Student: The target is a glycosyltransferase from Campylobacter.

Target sequence: MDNYSFSSSGGGVELSFVVPCYNESMNLDSFYLEILNQINTINIQNSKQISCEFIFINDGSTDNTLEILDNLALKDNRVRILNFSRNFGKEAAILAGLQNSSAKATILILLADTFFAFKYILELEHKR

Starting minibinder sequence: MYKSLLDLLEDAEKKIKNDDDEKKYFFLADTGPLSGKDYISFEEFEEILEAEKEEFKEKFKEYVENGEYAEIKIGGKIVYKPAFLELFKQ

Predicted complex (target, then binder):
Amino acid sequence: MDNYSFSSSGGGVELSFVVPCYNESMNLDSFYLEILNQINTINIQNSKQISCEFIFINDGSTDNTLEILDNLALKDNRVRILNFSRNFGKEAAILAGLQNSSAKATILILLADTFFAFKYILELEHKR
Amino acid sequence: MYKSLLDLLEDAEKKIKNDDDEKKYFFLADTGPLSGKDYISFEEFEEILEAEKEEFKEKFKEYVENGEYAEIKIGGKIVYKPAFLELFKQ
């Protein structure tokens, strides 16, 4: 396993969006489009093309969340999906996303209404 | 306080641009209108992490030890199928 296989392709990106998903079929498309819109706005304001990745973690959803994620990945090669074999819980999904993030800034997106403060981020400060 | 996702992303871009390349930043956004404190600095997160570290480690250890597998998918295709434990060793 090499440093640029599944988590570091392209030598790292500037932004990683880590998005744990459990039964989020109603929210995914609209939130993804909003993120794209805001990235585009920043790119225009700064006359640059900020590099990013989207790491969606499908945490054993029972609705059509995975189908929606697969469709996003077909349309956008920056989208990566960590598809769990079953529901392992939000904390595991968040940690998996963070461990597979390669960016200088990682943005954890919580689609549910619940705030979650993740405690394992320190080991990721010098991620390679 | 961030009034929008755009405000959060602008601050993230500034920190990436102006700081040491070895420093990493963590931001938190919820699903509602961004509340303007939807990110925490690495230093602030460190304080929270110490407070809950042991409980999370024990819960996480159980999941990892009983781990099944995950599928890493790009372009709608499975490109890697690690044992669940492998996701957390990198």
């Amino acid at each position: 396993m090499d440093n640029y296989s599944f988590s570091s392709s392209g030598g790292g990106v500037e932004l990683s969006f880590v998005v744990p998903c459990y039964n989020e079929s109603m929210n995914l498309d609209s939130f993804y489009l909003e993120i794209l819109n805001q990235i585009n706005t920043i790119n225009i304001q700064n006359s640059k093309q900020i590099s990013c990745e989207f790491i969606f973690i499908n945490d054993g959803s029972t609705d059509n969340t995975l189908e929606i994620l697969d469709n996003l990945a077909l349309k956008d090669n920056r989208v990566r999906i960590l598809n769990f074999s079953r529901n392992f819980g939000k904390e595991a999904a968040i940690l998996a996303g963070l461990q597979n993030s390669s960016a200088k800034a990682t943005i954890l997106i919580l689609l549910a209404d619940t705030f979650f403060a993740f405690k394992y981020i320190l080991e990721l400060e010098h991620k390679r | 306080m961030y009034k929008s996702l755009l405000d959060l992303l602008e601050d993230a871009e500034k920190k990436i641009k102006n700081d040491d390349d070895e420093k990493k930043y963590f931001f938190l956004a919820d699903t509602g209108p961004l509340s303007g404190k939807d990110y925490i600095s690495f230093e602030e997160f460190e304080e929270i992490l110490e407070a809950e570290k042991e409980e999370f480690k024990e819960k996480f250890k159980e999941y990892v030890e009983n781990g099944e597998y995950a599928e890493i998918k790009i372009g709608g295709k499975i490109v890697y199928k690690p044992a669940f434990l492998e996701l957390f060793k990198q």

Tutor: Every structure here is computed, and the effect of each substitution is inferred from how a model rates the interface, with nothing measured.

Student: The first round changes the binder's leucine 8 to glycine in helix 1 and glutamate 50 to aspartate in helix 2. What happens?

Tutor: The pair is predicted to be damaging, so the starting design remains our baseline. Leu8 originally rests against target Ile107, while Glu50 has no consistent partner. The variant cannot be placed reliably on the target. Glycine removes a hydrophobic side chain and tends to destabilize helices, which makes it the likelier cause, though the two substitutions are not separated.

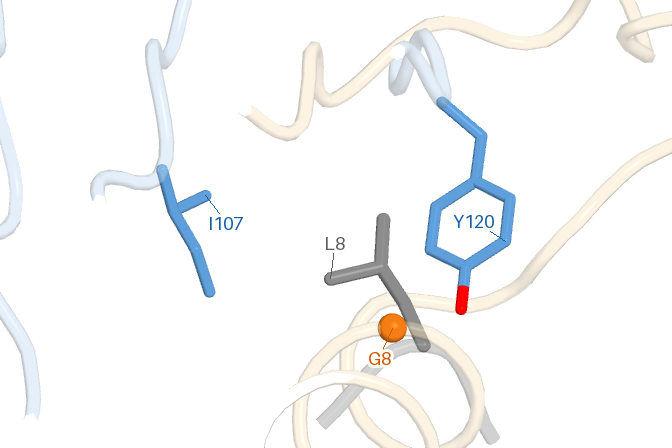
Leucine 8 to glycine, with the old side chain in gray, the new residue in orange, and target Ile107 and Tyr120 in blue. Only one of the repeated predictions is pictured each time, with dashes for its possible hydrogen bonds; only those that persist from model to model count as bonds in the text.

Student: What about phenylalanine 27 to glutamine in strand 1, with phenylalanine 45 to isoleucine in helix 2?

Tutor: That design is inferior by the score. In the baseline, Phe27 pairs its backbone with target Thr106 and Leu108 and lays its ring against Ala105 and Ile107, while binder Phe45 touches target Ile121. The variant has no trustworthy placement, perhaps because a polar glutamine and a smaller isoleucine cover these hydrophobic residues poorly.

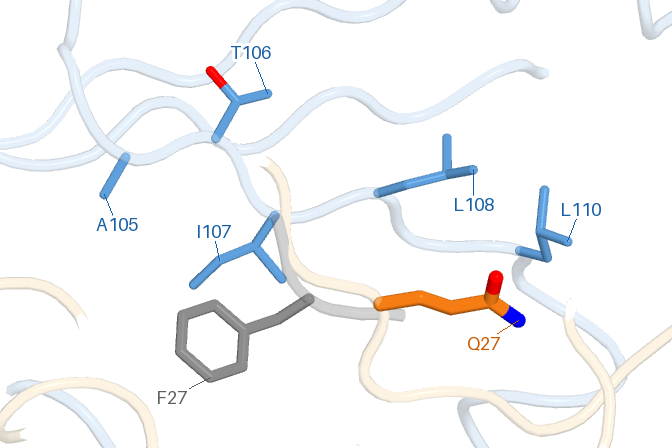
Phenylalanine 27 to glutamine, beside target Ala105, Thr106, Ile107 and Leu108.

Student: And glutamate 13 to tyrosine in helix 1, with tyrosine 69 to phenylalanine in a loop?

Tutor: They are predicted to be tolerated, with no gain, so neither is kept. Tyr13 replaces a salt bridge to target Lys48 with a hydrogen bond and still touches target Ile50. Phe69 keeps the backbone hydrogen bonds to target Ser85, which need no tyrosine hydroxyl.

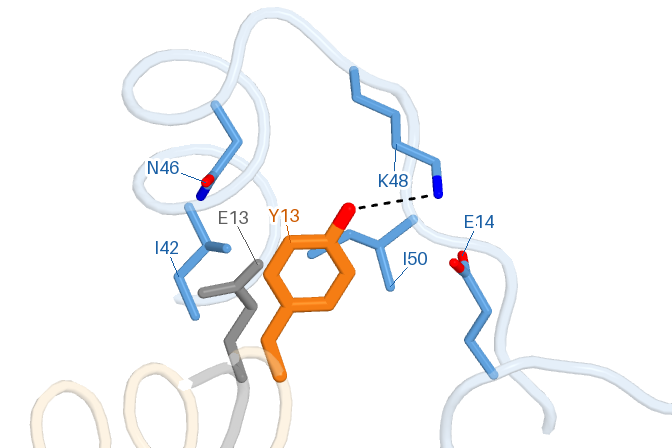
Glutamate 13 to tyrosine, near target Asn46, Lys48 and Ile50.

Student: How does leucine 9 to isoleucine in helix 1 fare, alongside glutamate 68 to aspartate in a loop?

Tutor: It is superior by the score, and both substitutions enter the baseline. Ile9 stays against target Phe17 and Ile42 but leaves Gln38. Asp68 still touches target Phe88 and adds a salt bridge to target Arg86, so the shorter acid may place its charge better. The binder also shifts, and its Glu13 loses a hydrogen bond to target Asn46, so the new bridge is only one of several differences.

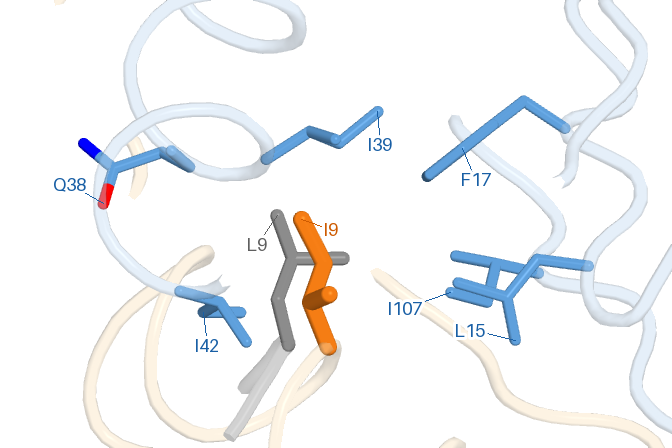
Leucine 9 to isoleucine, among target Phe17, Gln38 and Ile42.

Student: What comes of aspartate 30 to serine in strand 1 and glycine 32 to glutamate in the following loop?

Tutor: Together they are predicted to be advantageous, and both carry forward. Asp30 has a backbone hydrogen bond to target Leu110, whereas Ser30 leans on that leucine and pairs its backbone with target Lys119 and Tyr120. Glu32 only grazes that tyrosine. As the binder repositions, its Met1 meets target Tyr120 and its Tyr2 pairs with target Ile121, although its Lys24 loses backbone bonds to target Lys104 and Thr106. A small, neutral serine may let the target strand around Tyr120 come closer, but either substitution could be responsible.

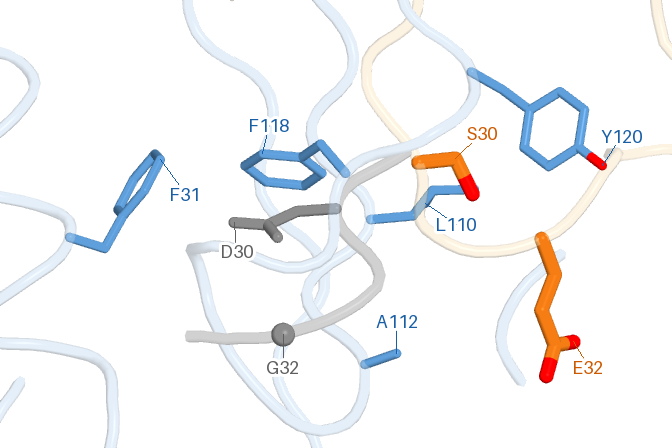
Aspartate 30 to serine and glycine 32 to glutamate, with target Leu110, Phe118 and Tyr120.

Student: This round has alanine 70 to tryptophan in strand 2 and phenylalanine 88 to asparagine in helix 3. How does it compare?

Tutor: It is inferior to the baseline by the score. Trp70 keeps alanine's contact with target Phe84 and also reaches Leu82. However, binder Phe88 lies across Ala92, Leu95 and Ala96 on a target helix, where Asn88 makes no lasting contact. Uncovering that hydrophobic patch may outweigh anything tryptophan adds.

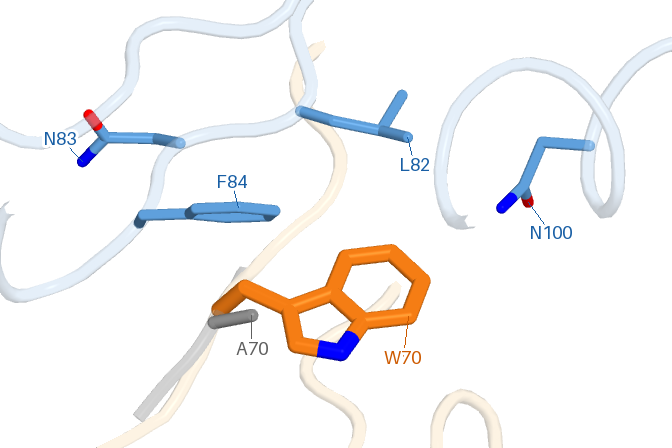
Alanine 70 to tryptophan, beside target Leu82, Asn83 and Phe84.

Student: Suppose the loop after strand 1 takes glutamate 32 to alanine and proline 33 to serine.

Tutor: That is predicted to be damaging. Ala32 gains a backbone hydrogen bond to target Ala117, but Ser33 merely brushes target Ala112 and Asp113, where proline had rested on target Tyr120. The binder moves, and its first two residues lose their hold on target Tyr120 and Ile121. Proline's rigid ring may help organize this region.

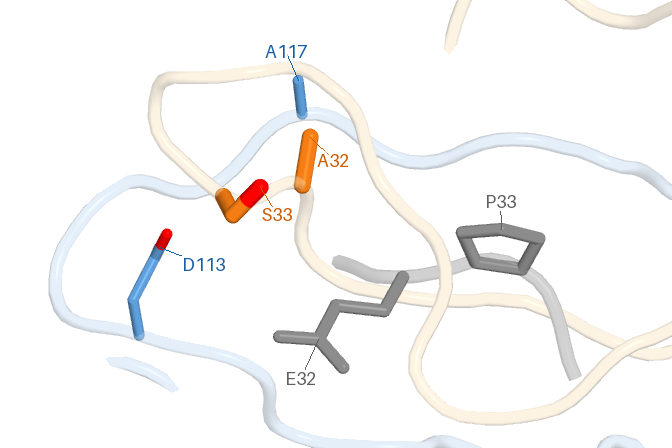
Glutamate 32 to alanine and proline 33 to serine near target Asp113 and Ala117, with the old binder overlaid on the new pose.

Student: What about phenylalanine 42 to lysine and glutamate 52 to methionine, both in helix 2?

Tutor: By the score, the result is inferior. Phe42 contacts target Leu124 and His126 and pairs its backbone with Glu125, and lysine keeps none of this. Met52 removes a close approach to the negative target Glu91 and finds target Ile94, Phe116 and Tyr120. That looks favorable locally, but the binder shifts and again loses contacts at its N-terminus, so the losses plausibly dominate.

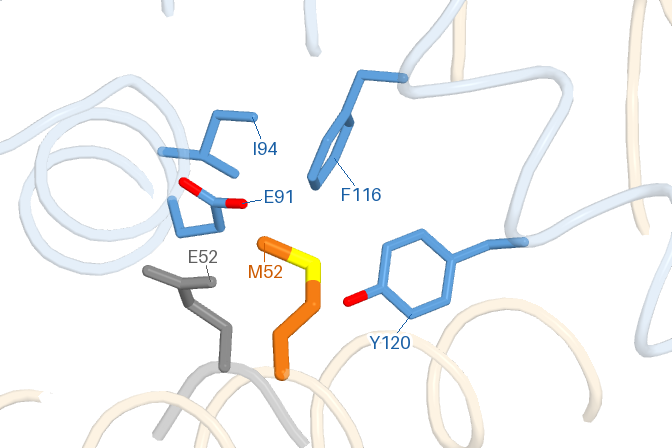
Glutamate 52 to methionine among target Glu91, Ile94, Phe116 and Tyr120, with the old binder overlaid on the new pose.

Student: And two loop substitutions, tyrosine 2 to asparagine and tyrosine 69 to asparagine?

Tutor: These are predicted to be severely damaging. Tyr2 pairs with the backbone of target Ile121 and presses against it and Leu122, while Tyr69 bonds to and rests on target Ser85. No dependable arrangement emerges for the variant. Asparagine can make the same backbone bonds in principle, so I infer that at least one of the rings helps hold its loop in place.

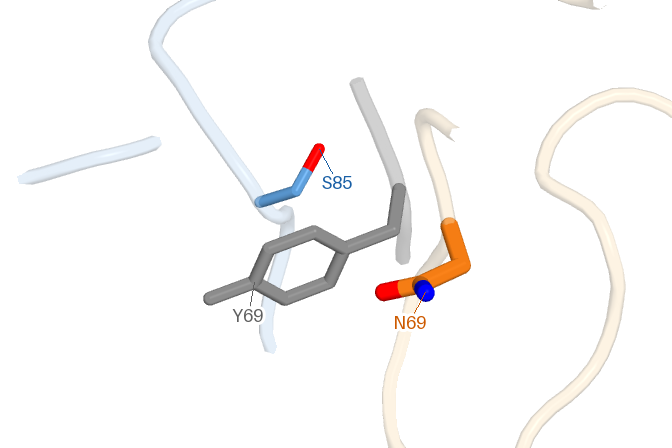
Tyrosine 69 to asparagine, beside target Ser85.

Student: How about tyrosine 63 to arginine in helix 2, with phenylalanine 88 to leucine?

Tutor: The baseline remains superior by the score. Tyr63 lies against the target's Phe88, and arginine trades that packing for hydrogen bonds involving the backbone at target Arg86 and Phe88. Binder Leu88 retains target Leu95 but no longer reaches Ala92 or Ala96. Both sites give up aromatic surface, and either loss could matter.

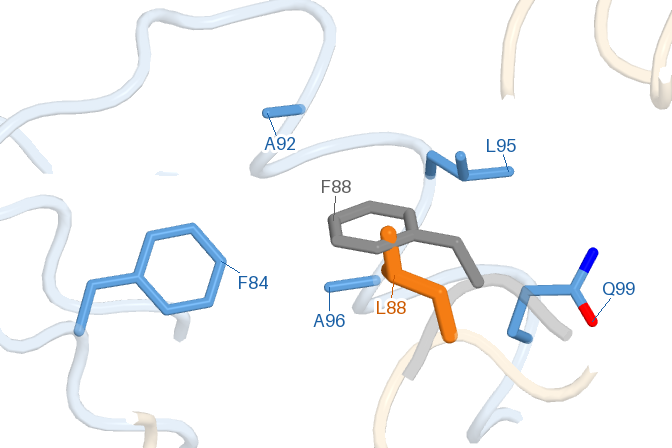
Phenylalanine 88 to leucine, facing target Ala92, Leu95 and Ala96.

Student: What follows from threonine 31 to serine in the loop after strand 1 and phenylalanine 56 to methionine in helix 2?

Tutor: This round is predicted to be advantageous and becomes the baseline. Thr31 sits against target Ala112, Ala117 and Phe118, while serine only skims these and their neighbors. Met56 likewise exchanges firm contact with target Ala92 for light touches on Ala92 and Leu95. Binder Asp38 gains a hydrogen bond to target Tyr120, but the contacts do not clearly explain the improvement.

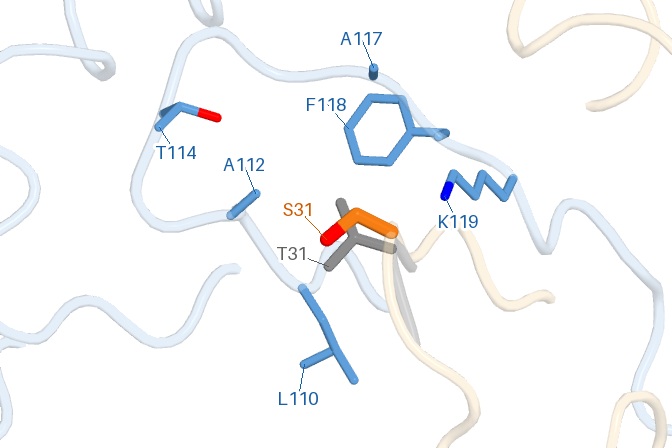
Threonine 31 to serine, near target Ala112, Ala117 and Phe118.

Student: What does glutamate 52 to alanine do, together with phenylalanine 88 to tyrosine?

Tutor: The combination is inferior by the score. Ala52 removes the charge repulsion with target Glu91 but loses contact with target Ala92. Tyr88 keeps the packing against target Leu95 and Ala96 and adds a hydrogen bond to the backbone of Ala92. These contacts look reasonable and leave the decline unexplained.

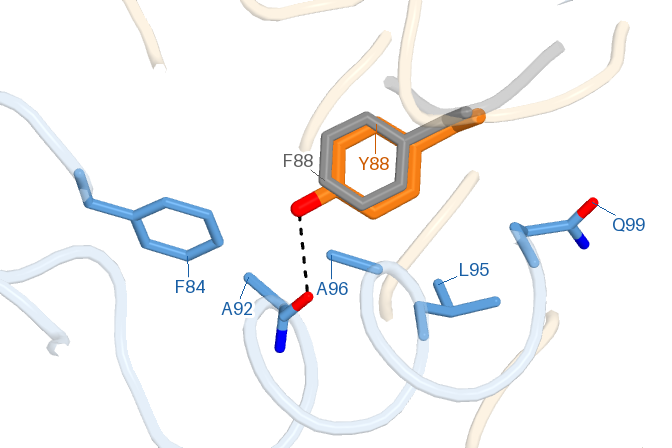
Phenylalanine 88 to tyrosine, facing target Ala92, Leu95 and Ala96.

Student: And if phenylalanine 88 to tyrosine comes with phenylalanine 27 to isoleucine?

Tutor: Then the design is far inferior by the score. Tyr88 behaves much as before. Ile27 preserves the backbone pairing with target Thr106 and Leu108 but loses the ring's contacts with target Ile107 and Glu123. Binder Tyr2 also leaves target Ile121 for Ala117 and Lys119. Isoleucine suits strands, yet it may be too short to bridge these two target segments.

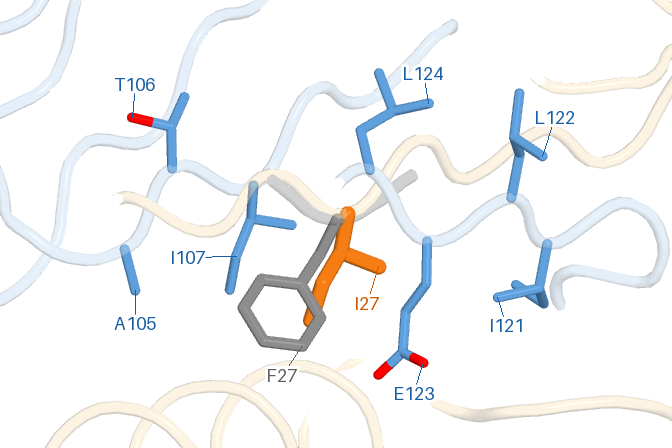
Phenylalanine 27 to isoleucine, with target Thr106, Ile107 and Glu123.

Student: What about leucine 6 to lysine in helix 1, again with phenylalanine 88 to tyrosine?

Tutor: That pair is predicted to be tolerated, and the baseline stands. Lys6 keeps leucine's contact with target Ile42 and swaps packing against Gln38 for a hydrogen bond to Gln45. Tyr88 again bonds to target Ala92. Unless lysine masks a cost, tyrosine is roughly neutral, which points toward binder positions 52 and 27 in the previous two rounds.

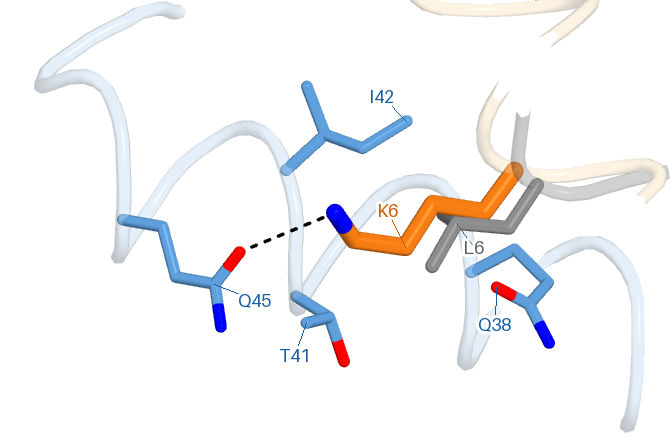
Leucine 6 to lysine, beside target Gln38, Ile42 and Gln45.

Student: Strand 1 now takes tyrosine 25 to valine and phenylalanine 26 to arginine. What is the result?

Tutor: The prediction is that they are strongly damaging. Tyr25 pairs its backbone with target Lys104 and Thr106 and touches Ala105, whereas Val25 makes only glancing contacts. Arg26 keeps the pairing with target Leu124 and adds hydrogen bonds to Leu98 and Ser101, but gives up packing against Thr106. The new polar contacts apparently cannot compensate for a loosened strand.

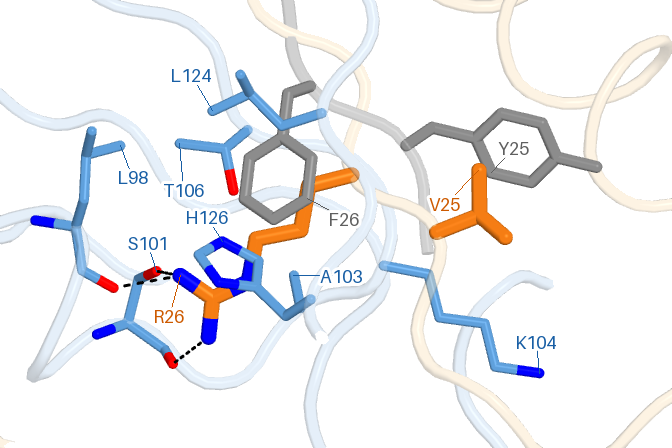
Tyrosine 25 to valine and phenylalanine 26 to arginine, among target Leu98, Ser101, Lys104, Thr106 and Leu124.

Student: And tyrosine 25 to valine with alanine 70 to valine?

Tutor: That is also far inferior by the score. Ala70 has only faint contact with target Asn83 and Phe84, and the variant's placement is too uncertain to read new contacts. Two large declines share Val25, suggesting that tyrosine supports the strand pairing, although valine is never tried alone there.

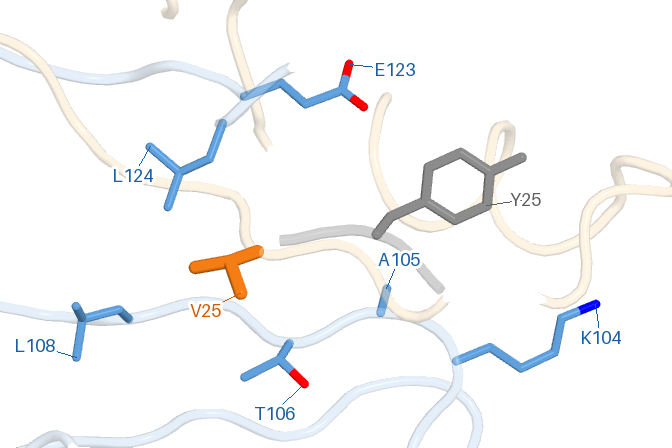
Tyrosine 25 to valine near target Lys104, Ala105 and Thr106, with the variant overlaid on the earlier design's pose.

Student: How do phenylalanine 27 to tyrosine and, in helix 2, glutamate 44 to phenylalanine fare?

Tutor: They are predicted to be highly damaging. Tyr27 retains phenylalanine's contacts, and Phe44 loses only a faint touch on target Lys127. Nearby, though, binder Ser41, Phe42 and Glu43 lose interactions with target Lys127, Glu125 and His126, respectively. A weaker predicted grip on the target's tail may explain the decline, and either substitution could cause it.

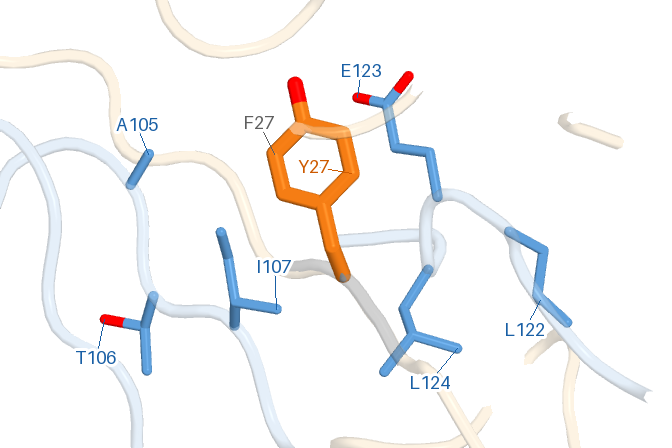
Phenylalanine 27 to tyrosine, with target Ile107, Glu123 and Leu124.

Student: What happens with proline 33 to isoleucine and glutamate 52 to alanine?

Tutor: The baseline is far superior by the score. Ile33 loses proline's contact with target Tyr120, and Ala52 leaves target Glu91 and Ala92, just grazing Leu95. The binder shifts, and its Tyr2 separates from target Ile121. Every round that alters binder Pro33 or Glu52 declines, so both may matter, but neither is isolated.

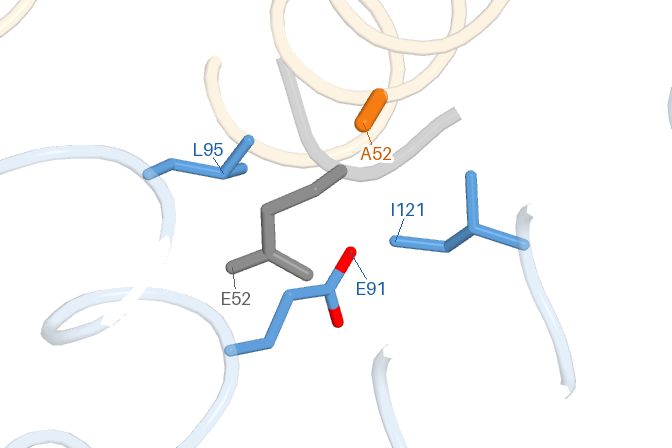
Glutamate 52 to alanine near target Glu91, Leu95 and Ile121, with the old binder overlaid on the new pose.

Student: And leucine 6 to isoleucine with leucine 8 to methionine, in helix 1?

Tutor: They are predicted to be tolerated, without benefit, and are not adopted. Ile6 keeps target Gln38 and Ile42 and adds Thr41, while Met8 covers target Ile107 and Ile121 as leucine does. Similar hydrophobic side chains seem to do the same job.

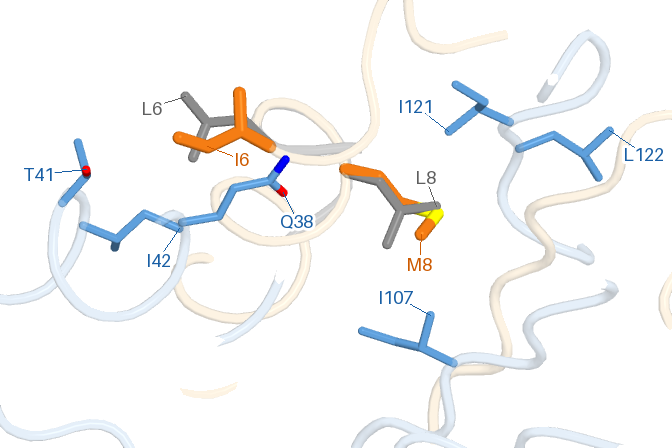
Leucine 6 to isoleucine and leucine 8 to methionine, with target Gln38, Ile42, Ile107 and Ile121.

Student: Which design is best overall?

Tutor: The current baseline, which is far superior to the start by the score and has a confidently predicted interface. It carries leucine 9 to isoleucine, glutamate 68 to aspartate, aspartate 30 to serine, glycine 32 to glutamate, threonine 31 to serine and phenylalanine 56 to methionine.

Final sequence: MYKSLLDLIEDAEKKIKNDDDEKKYFFLASSEPLSGKDYISFEEFEEILEAEKEEMKEKFKEYVENGDYAEIKIGGKIVYKPAFLELFKQ

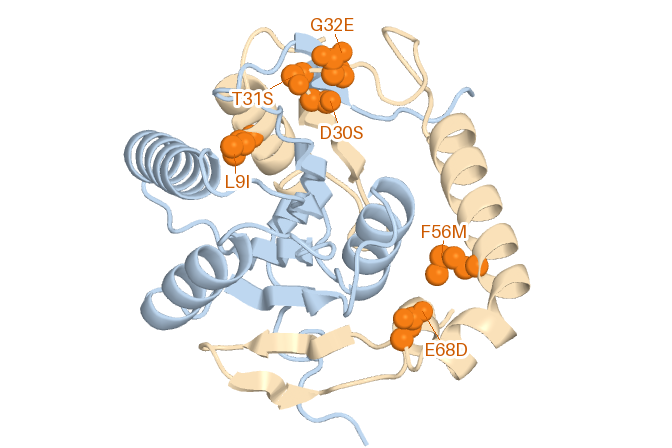
The whole final complex, with the target pale blue, the binder pale orange and the side chains that differ from the start as orange spheres.

Student: So what does this target want from a binder?

Tutor: The predictions favor a binder strand, residues 25 to 30, that pairs with the target on two sides, along Lys104 to Leu110 and Lys119 to Leu124. They favor tyrosine at binder position 25, phenylalanine at 26 and 27, and small serines at 30 and 31, followed by Glu32 and Pro33. Binder Tyr2 and Phe42 add aromatic packing and backbone bonds along the target's C-terminal stretch.

Around that core, they favor hydrophobic side chains at binder positions 8 and 9, an aspartate at 68 facing target Arg86, and rings at 63, 69 and 88, the last covering target Leu95 and Ala96. Methionine serves at binder position 56, and positions 6 and 13 appear more permissive.

Because substitutions come in pairs, these preferences are inferences. Still, the predictions argue against glycine in helix 1, against replacing the strand's rings with small or polar side chains, and against removing binder Glu52 merely because it sits near a like charge. Extra hydrogen bonds do not appear to repay lost strand pairing or hydrophobic cover.